# Design review: a helical minibinder against methylglyoxal synthase

The binder covered a largely helical surface of methylglyoxal synthase, where aliphatic side chains and a tryptophan formed a nonpolar patch bordered by loops and positively charged residues. The effects on binding described here came from evaluating predicted complexes, so both structures and outcomes were computed, not measured.

Target sequence: MTVKKIALVAHDRMKKELIEWIKKHQNLLKHHELYATGSTGQAIEKTLNVTVTKMESGPLGGDLQLGAKIVNKEIDILIFFWDPLEAQPHDPDVRALLRIAVVWNLPVACNASTADYLLTSPLFDSDYHPETPDYEAYRNRII

Starting binder, 81 residues: QSLEEEFEALEEKIQDYIEKAKSRGAKDPKVKEKFYEKAVDIMFDMFILIAEVRNSGDEEIEEEFKEKASKILEEILKIAQ

Co-folded model of the target and the binder:
Amino acid sequence: MTVKKIALVAHDRMKKELIEWIKKHQNLLKHHELYATGSTGQAIEKTLNVTVTKMESGPLGGDLQLGAKIVNKEIDILIFFWDPLEAQPHDPDVRALLRIAVVWNLPVACNASTADYLLTSPLFDSDYHPETPDYEAYRNRII
Amino acid sequence: QSLEEEFEALEEKIQDYIEKAKSRGAKDPKVKEKFYEKAVDIMFDMFILIAEVRNSGDEEIEEEFKEKASKILEEILKIAQ
């Protein structure tokens, strides 16, 4: 089993759904390194018996720290339950996290069903590490 | 432009936004929020540019950009307090 570094982020109204998902998988997740934004991390630790490394609170502070961790290859999977009834894809936090995850080819789940697929994949148990895309070729594509 | 020139342009822009968030934003929370959000957008543009540097294989430049980005991140986080 390869230890994975899993980022856990949820908008306020999605925190219950994220916590329920973590509880469902906690026997597996407890063997991995869990990272969360401050308020999400506090909610997880108060509700579940799992250890979480918490990021800064405050507007976009946790998102910035996660971005830096992604750049430094310190995150393997992003679980980001954003609230589509409150936020739009172009809202600062949603845009920032999803954009950086795509650029760095990071596995991302924005709902419980996709997160289930990630955890049950043979790749999850392996030492699989996605390669960063070739952005020189990407910039030069003929459209 | 080279990736180094693009990174320098982003550095110049983000430092301008940080300074405006600190100076003009000290007097008006809405102005602080405006320039803080602009700085955050540039920070993520820098993260994306680091991905391009990684693909070029120049580890020394990649580490230099990561170090510069880390220092700027610390400045931005102080604004968010």

In the starting model, the binder's second helix lay across target L64, V71, I100 and W104, and its acidic residues paired with target R95, R99 and R139. The third helix ran beside the target stretch from G61 to V71, while the first reached target R139. Each mutant was made from, and compared with, the current lead, meaning the best design up to that point.

## 1. F47A

Binder F47, in the second helix, rested against target G67, A68, V71 and I100, and its backbone hydrogen-bonded to target W104. Computed against the starting design, F47A was strongly negative for binding. The mutant could not be placed reliably on the target, probably because a methyl group left most of the ring's nonpolar site empty.

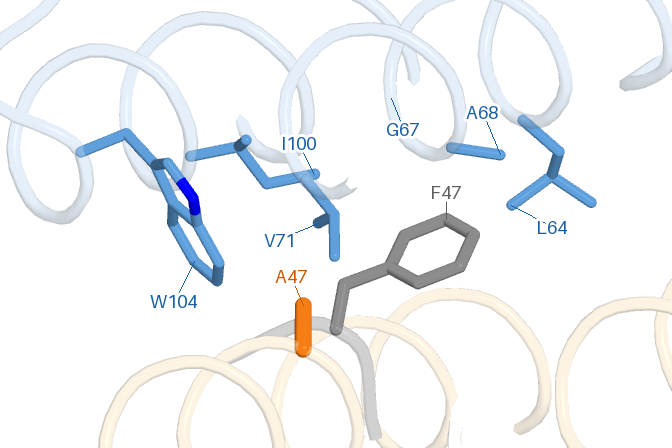
F47A near target L64, G67, A68, V71, I100 and W104, with the old side chain gray, the new one orange and target residues blue. Throughout, dashed lines are the polar contacts of just the one model drawn; some don't hold up in repeat predictions, and the text doesn't count them.

## 2. E52K

Binder E52, further along the second helix, touched target Y135 and formed a salt bridge with target R139. Swapping in lysine was predicted to leave an about equally good binder. K52 only grazed target Y135 and E136, and binder Y36 lost its packing against target P59. That a charge reversal mattered so little suggested that the salt bridge was dispensable. The mutation was not kept.

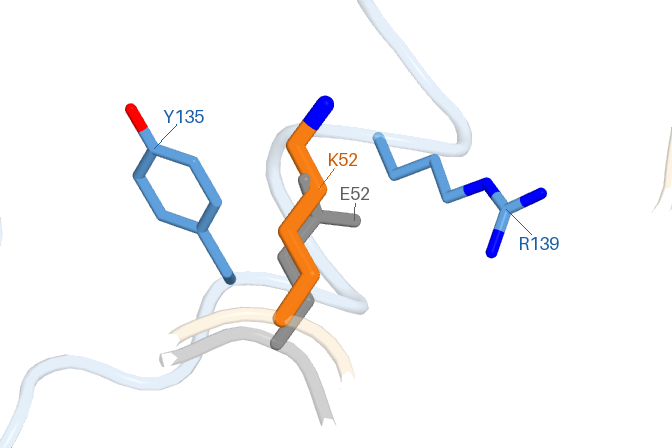
E52K beside target Y135 and R139.

## 3. F47I

This mutant put a branched aliphatic side chain where the ring of binder F47 met target G67, A68, V71 and I100. Its modelled binding strength was far lower than the current lead's, and no dependable binding mode emerged. Hydrophobicity alone was apparently insufficient, since isoleucine lacks the reach and flat face of a phenyl ring.

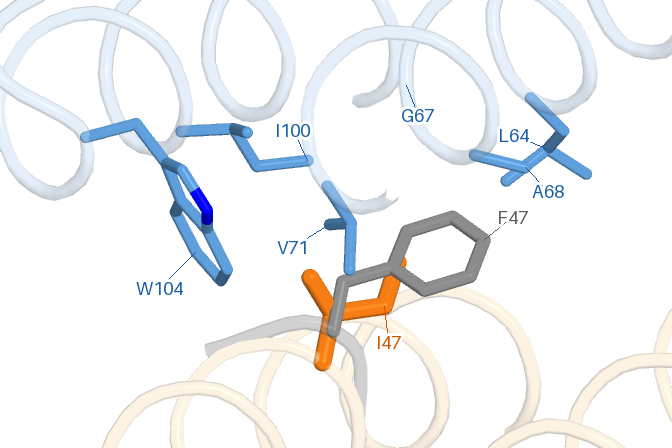
F47I among target G67, A68, V71 and I100.

## 4. F47R

F47R brought a long, charged side chain to the same binder position, facing target V71 and I100. It sharply weakened predicted affinity and left the binder's placement uncertain. Arginine had ample length, but burying its charge among nonpolar groups would probably have been costly.

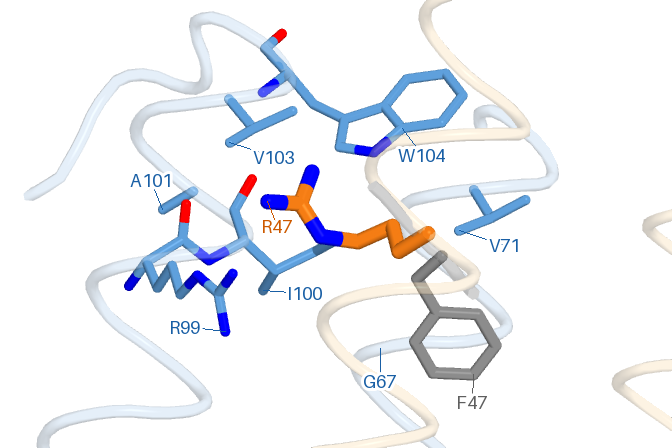
F47R laid onto the earlier design's pose, near target G67, V71, R99, I100 and W104.

## 5. F47Y

F47Y added a hydroxyl to the binder ring that lay on target G67, A68, V71 and I100. Against the current lead, the computed effect on binding was flat. Y47 preserved that packing and hydrogen-bonded to the backbone of target L64, while binder Y36 lost its bond to the backbone of target P59. The aromatic ring seemed to be what this site required, with no net return from the hydroxyl. F47 stayed.

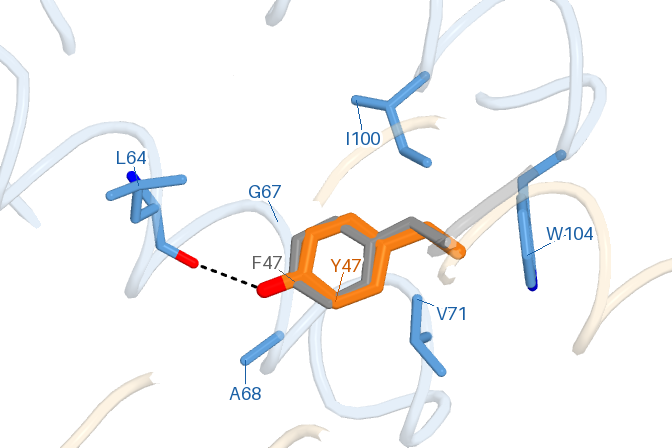
F47Y with target L64, G67, A68, V71 and I100.

## 6. K66S

Binder K66, in the third helix, leaned on target V71. Substituting serine was expected to make a weaker binder, and the prediction gave no trustworthy arrangement of the complex. The methylene groups of lysine can act as a nonpolar surface, and serine may have been too short to cover the valine.

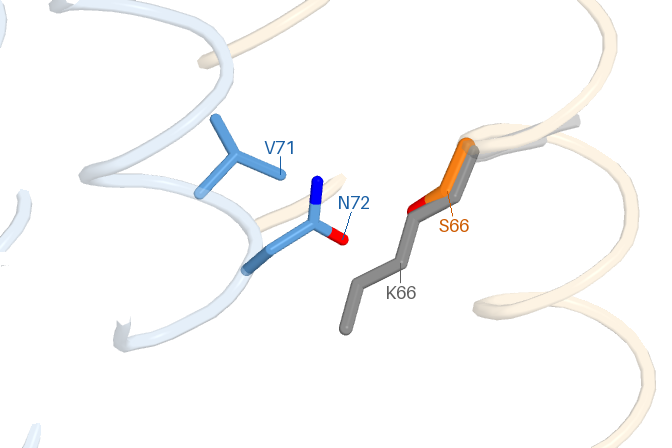
K66S superimposed on the earlier design's pose, beside target V71 and N72.

## 7. A80L

Binder A80, near the end of the third helix, made only glancing contact with target P59. With leucine there, predicted binding strength was far higher than for the current lead. L80 settled against target L60. Elsewhere, binder Y36 traded its hydrogen bond to the target P59 backbone for one to target D63, binder E37 reached target P92, and binder V40 left target L60. The larger side chain probably anchored the helix end on a hydrophobic loop residue beyond alanine's reach. A80L was carried forward.

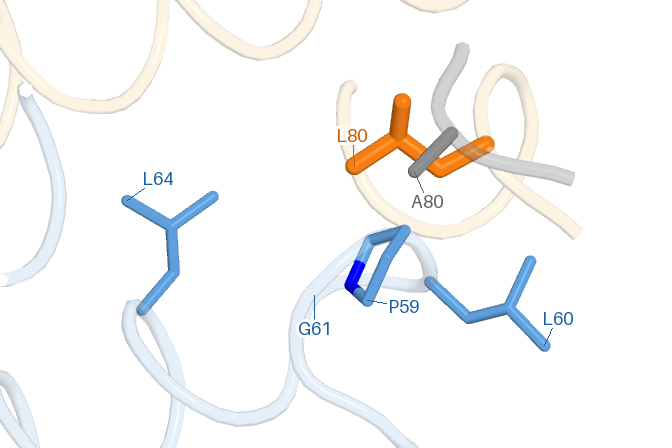
A80L next to target P59, L60, G61 and L64.

## 8. R54H

Binder R54, late in the second helix, lay against target W104 and K73, which put like charges close together. R54H improved modelled affinity. H54 retained both neighbors, hydrogen-bonded to target K73 and also touched target T132. Because histidine is mostly uncharged at neutral pH, it plausibly replaced repulsion with a favorable polar contact. The current lead became A80L+R54H.

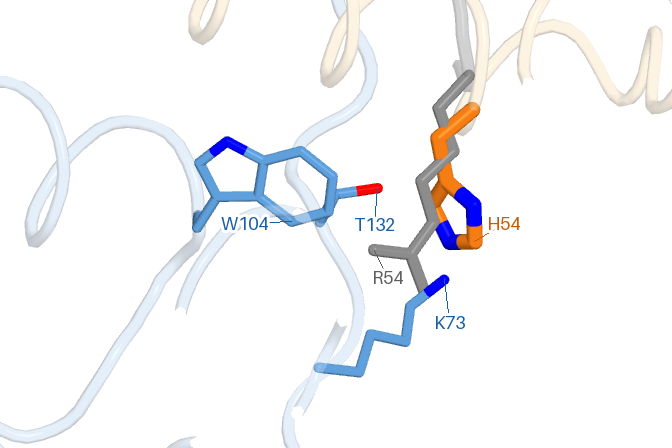
R54H with target K73, W104 and T132.

## 9. E52I

In the current lead, binder E52 still contacted target Y135 and paired with target R139. The computed effect of E52I was positive for binding. I52 nestled against target Y135, E136 and R139. The binder's N-terminal region also engaged, with Q1 and L3 meeting target R139 and L10 meeting target I142, although binder Y36 lost its bond to target D63.

Together with the neutral result for lysine, this suggested that the site rewarded compact nonpolar packing more than either charge. The current lead became A80L+R54H+E52I.

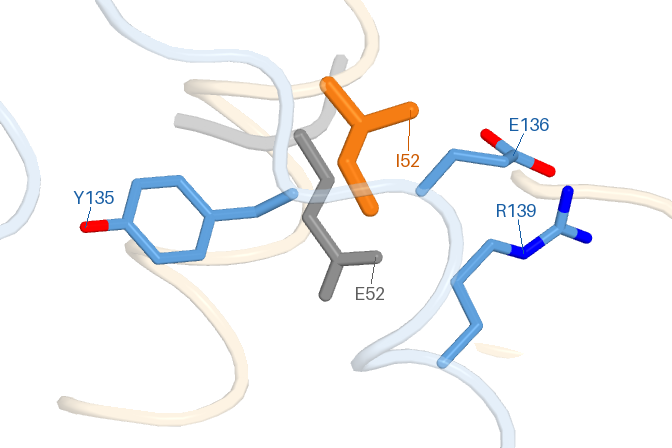
E52I alongside target Y135, E136 and R139.

## 10. N55K

Binder N55, at the far end of the second helix, hydrogen-bonded to the backbone of target T132 and P133. Swapping in lysine left a predicted binder about as good as the current lead. K55 kept the bond to target T132 only, so the one to P133 appeared nonessential. N55 was retained.

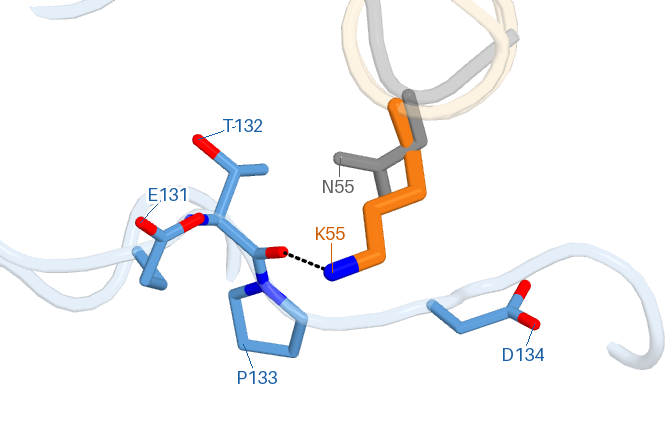
N55K by target E131, T132, P133 and D134.

## 11. M46L

Binder M46, in the second helix, had no consistent contact with the target. Binding strength for the M46L mutant was computed to be far below the current lead's. L46 merely brushed target L64, yet the binder shifted, with E37 and D41 forming salt bridges to target R95 and R99, and Q1 and L3 leaving target R139. Direct contacts at the mutated position did not explain this; methionine may have supported the packing between the binder's own helices.

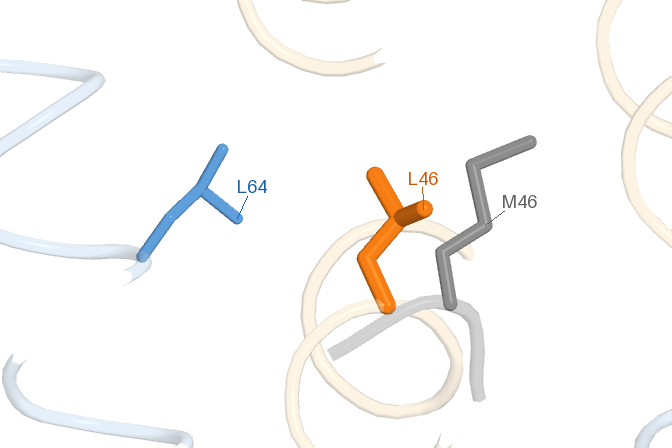
M46L near target L64, with the old binder laid onto the new pose.

## 12. Q1M

Binder Q1, at the N-terminus, hydrogen-bonded through its backbone to target R139. Q1M greatly weakened predicted affinity. M1 lay against target I143 in an altered pose, and binder L3 and L10 lost their hold on target R139 and I142. Methionine could have made the same backbone bond, so the cause was unclear, though its new hydrophobic contact may have favored a poorer overall fit.

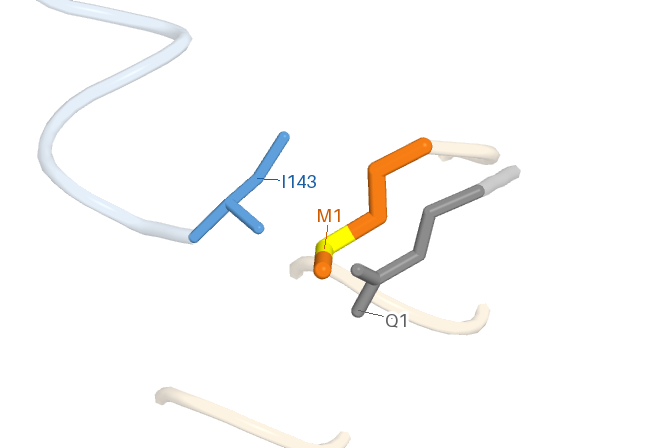
Q1M beside target I143, with the old binder overlaid on the new pose.

## 13. A51F

Binder A51, in the second helix, presented its methyl group to target W104. Computed against the current lead, A51F was strongly negative for binding. F51 contacted target V103, W104, T132 and P133, but binder Q1 lost its bond to target R139 and binder L10 parted from target I142. The rigid ring may have acted as a wedge, gaining local contact at the expense of the fit elsewhere.

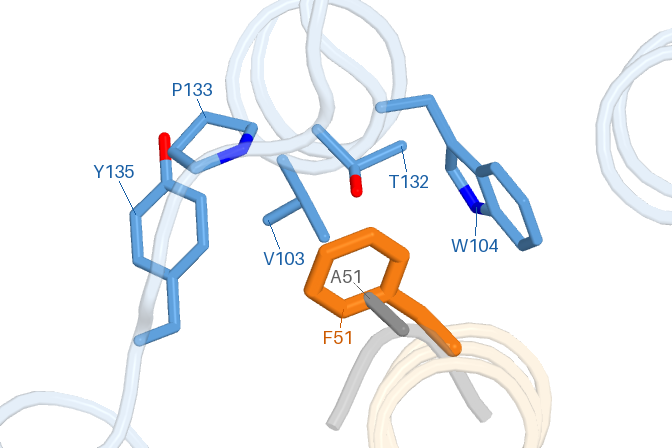
A51F among target V103, W104, T132, P133 and Y135.

## 14. D45L

Binder D45, midway along the second helix, had paired with target R99 in the starting design and touched target I142 in the current lead. Replacing it with leucine was predicted to give a much weaker binder. L45 scarcely reached target R99, binder L10 lost target I142, and binder Y36 lost its bond to the target L64 backbone. An acid may have suited this arginine-rich area even without a steady salt bridge.

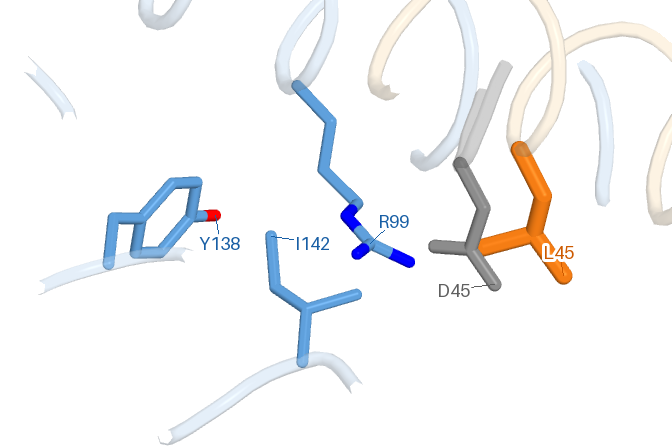
D45L with target R99, Y138 and I142.

## 15. A51M

A51M placed a long, flexible side chain where binder A51 met target W104. Modelled binding strength seemed level with the current lead. M51 spread over target V103, W104, T132, P133 and Y135, while binder I50 and H54 lost contact with target W104. Methionine could probably bend to fit, but its gains appeared to be offset by its neighbors' losses. A51 stayed.

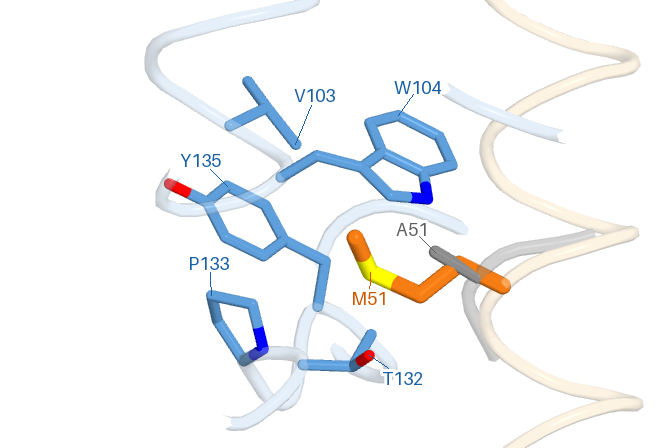
A51M facing target V103, W104, T132, P133 and Y135.

## 16. A51W

A51W set a bulky indole at the same binder position, opposite target W104. It weakened computed affinity. W51 reached the same target residues as methionine had, but binder Q1, L3 and L10 lost their contacts with target R139 and I142. Since tryptophan cost less than the smaller phenylalanine, size alone could not account for the series; ring rigidity was a plausible shared problem.

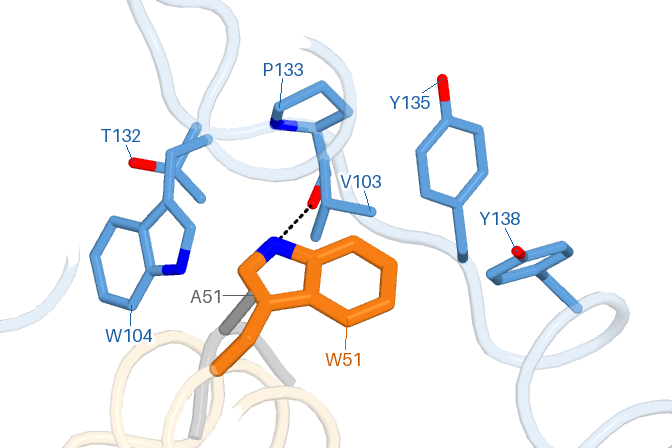
A51W near target V103, W104, T132, P133, Y135 and Y138.

## 17. L80P

Binder L80 held the end of the third helix against target L60. Relative to the current lead, L80P was computed to be strongly negative for binding. P80 made no lasting target contact, and binder Y36 moved from target G61 and L64 toward L60 and D93. Proline may have distorted the helix end, but the poorer showing of alanine here also pointed to the missing leucine contact.

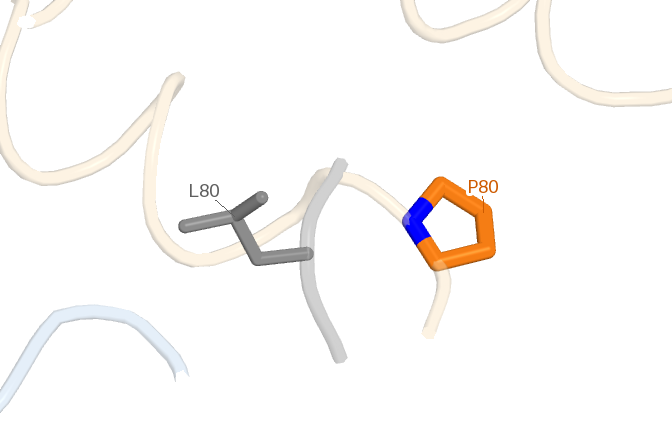
L80P with the old binder laid onto the new pose and no target residue close enough to draw.

## 18. E37Q

Binder E37, early in the second helix, hydrogen-bonded through its backbone to target R95. Swapping in glutamine was expected to leave an about equally good binder. Q37 kept that bond and added contact with target P92. The charge seemed unimportant, as would fit an interaction made by the main chain. The mutation was not adopted.

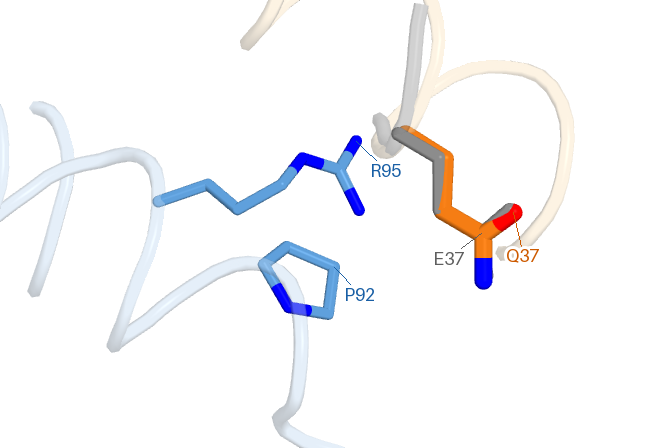
E37Q beside target P92 and R95.

## 19. L77W

Binder L77, in the third helix, fitted against target G61 and Q65. Predicted binding strength for the L77W mutant was far lower than for the current lead. The binder changed position, leaving W77 just skimming target D93 and separating binder Q1 and L3 from target R139. The close approach to the target glycine probably left no room for an indole.

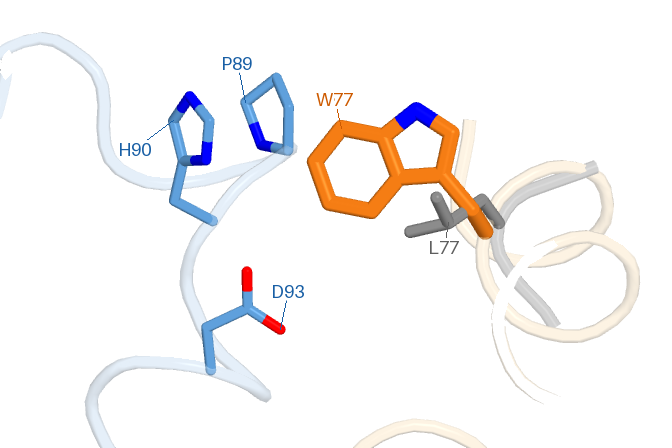
L77W near target P89, H90 and D93, with the old binder superimposed on the new pose.

## The resulting design

The best design was R54H+E52I+A80L. It was predicted to bind far better than the starting design, and its interface was modelled with confidence.

Final sequence: QSLEEEFEALEEKIQDYIEKAKSRGAKDPKVKEKFYEKAVDIMFDMFILIAIVHNSGDEEIEEEFKEKASKILEEILKILQ

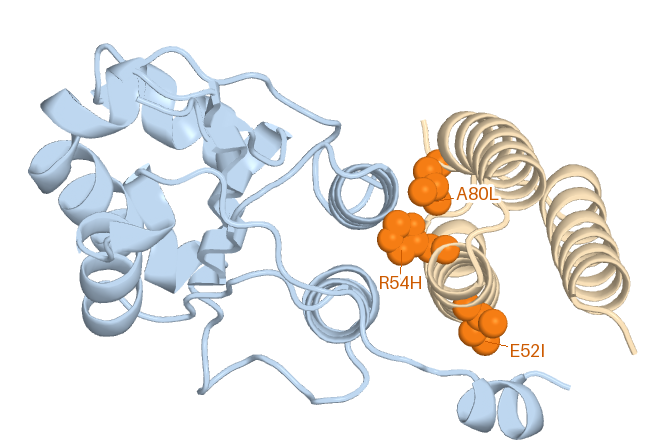
The whole final complex, with the target pale blue, the binder pale orange and the side chains changed by R54H+E52I+A80L as orange spheres.

## What this target wanted from a binder

The predictions favored an aromatic anchor, phenylalanine or tyrosine, at binder position 47 over target G67, A68, V71 and I100. Binder M43, F44, I48 and I50 extended that nonpolar face, although they were never mutated. Toward the edges, the models preferred leucine at binder position 80 against target L60, isoleucine at 52 against target Y135 and R139, and histidine over arginine at 54, near target K73 and W104.

The predictions also favored keeping binder Q1, D45, M46, K66 and L77, though each was compared with only one alternative. Binder position 51 accepted alanine or methionine, and E37Q and N55K made little difference. The changes to avoid, according to the models, were nonaromatic residues at binder position 47, aromatic rings at 51, tryptophan at 77 and proline at 80. Added hydrophobic bulk appeared to help where it reached available target surface, and to hurt where it unseated the rest of the binder.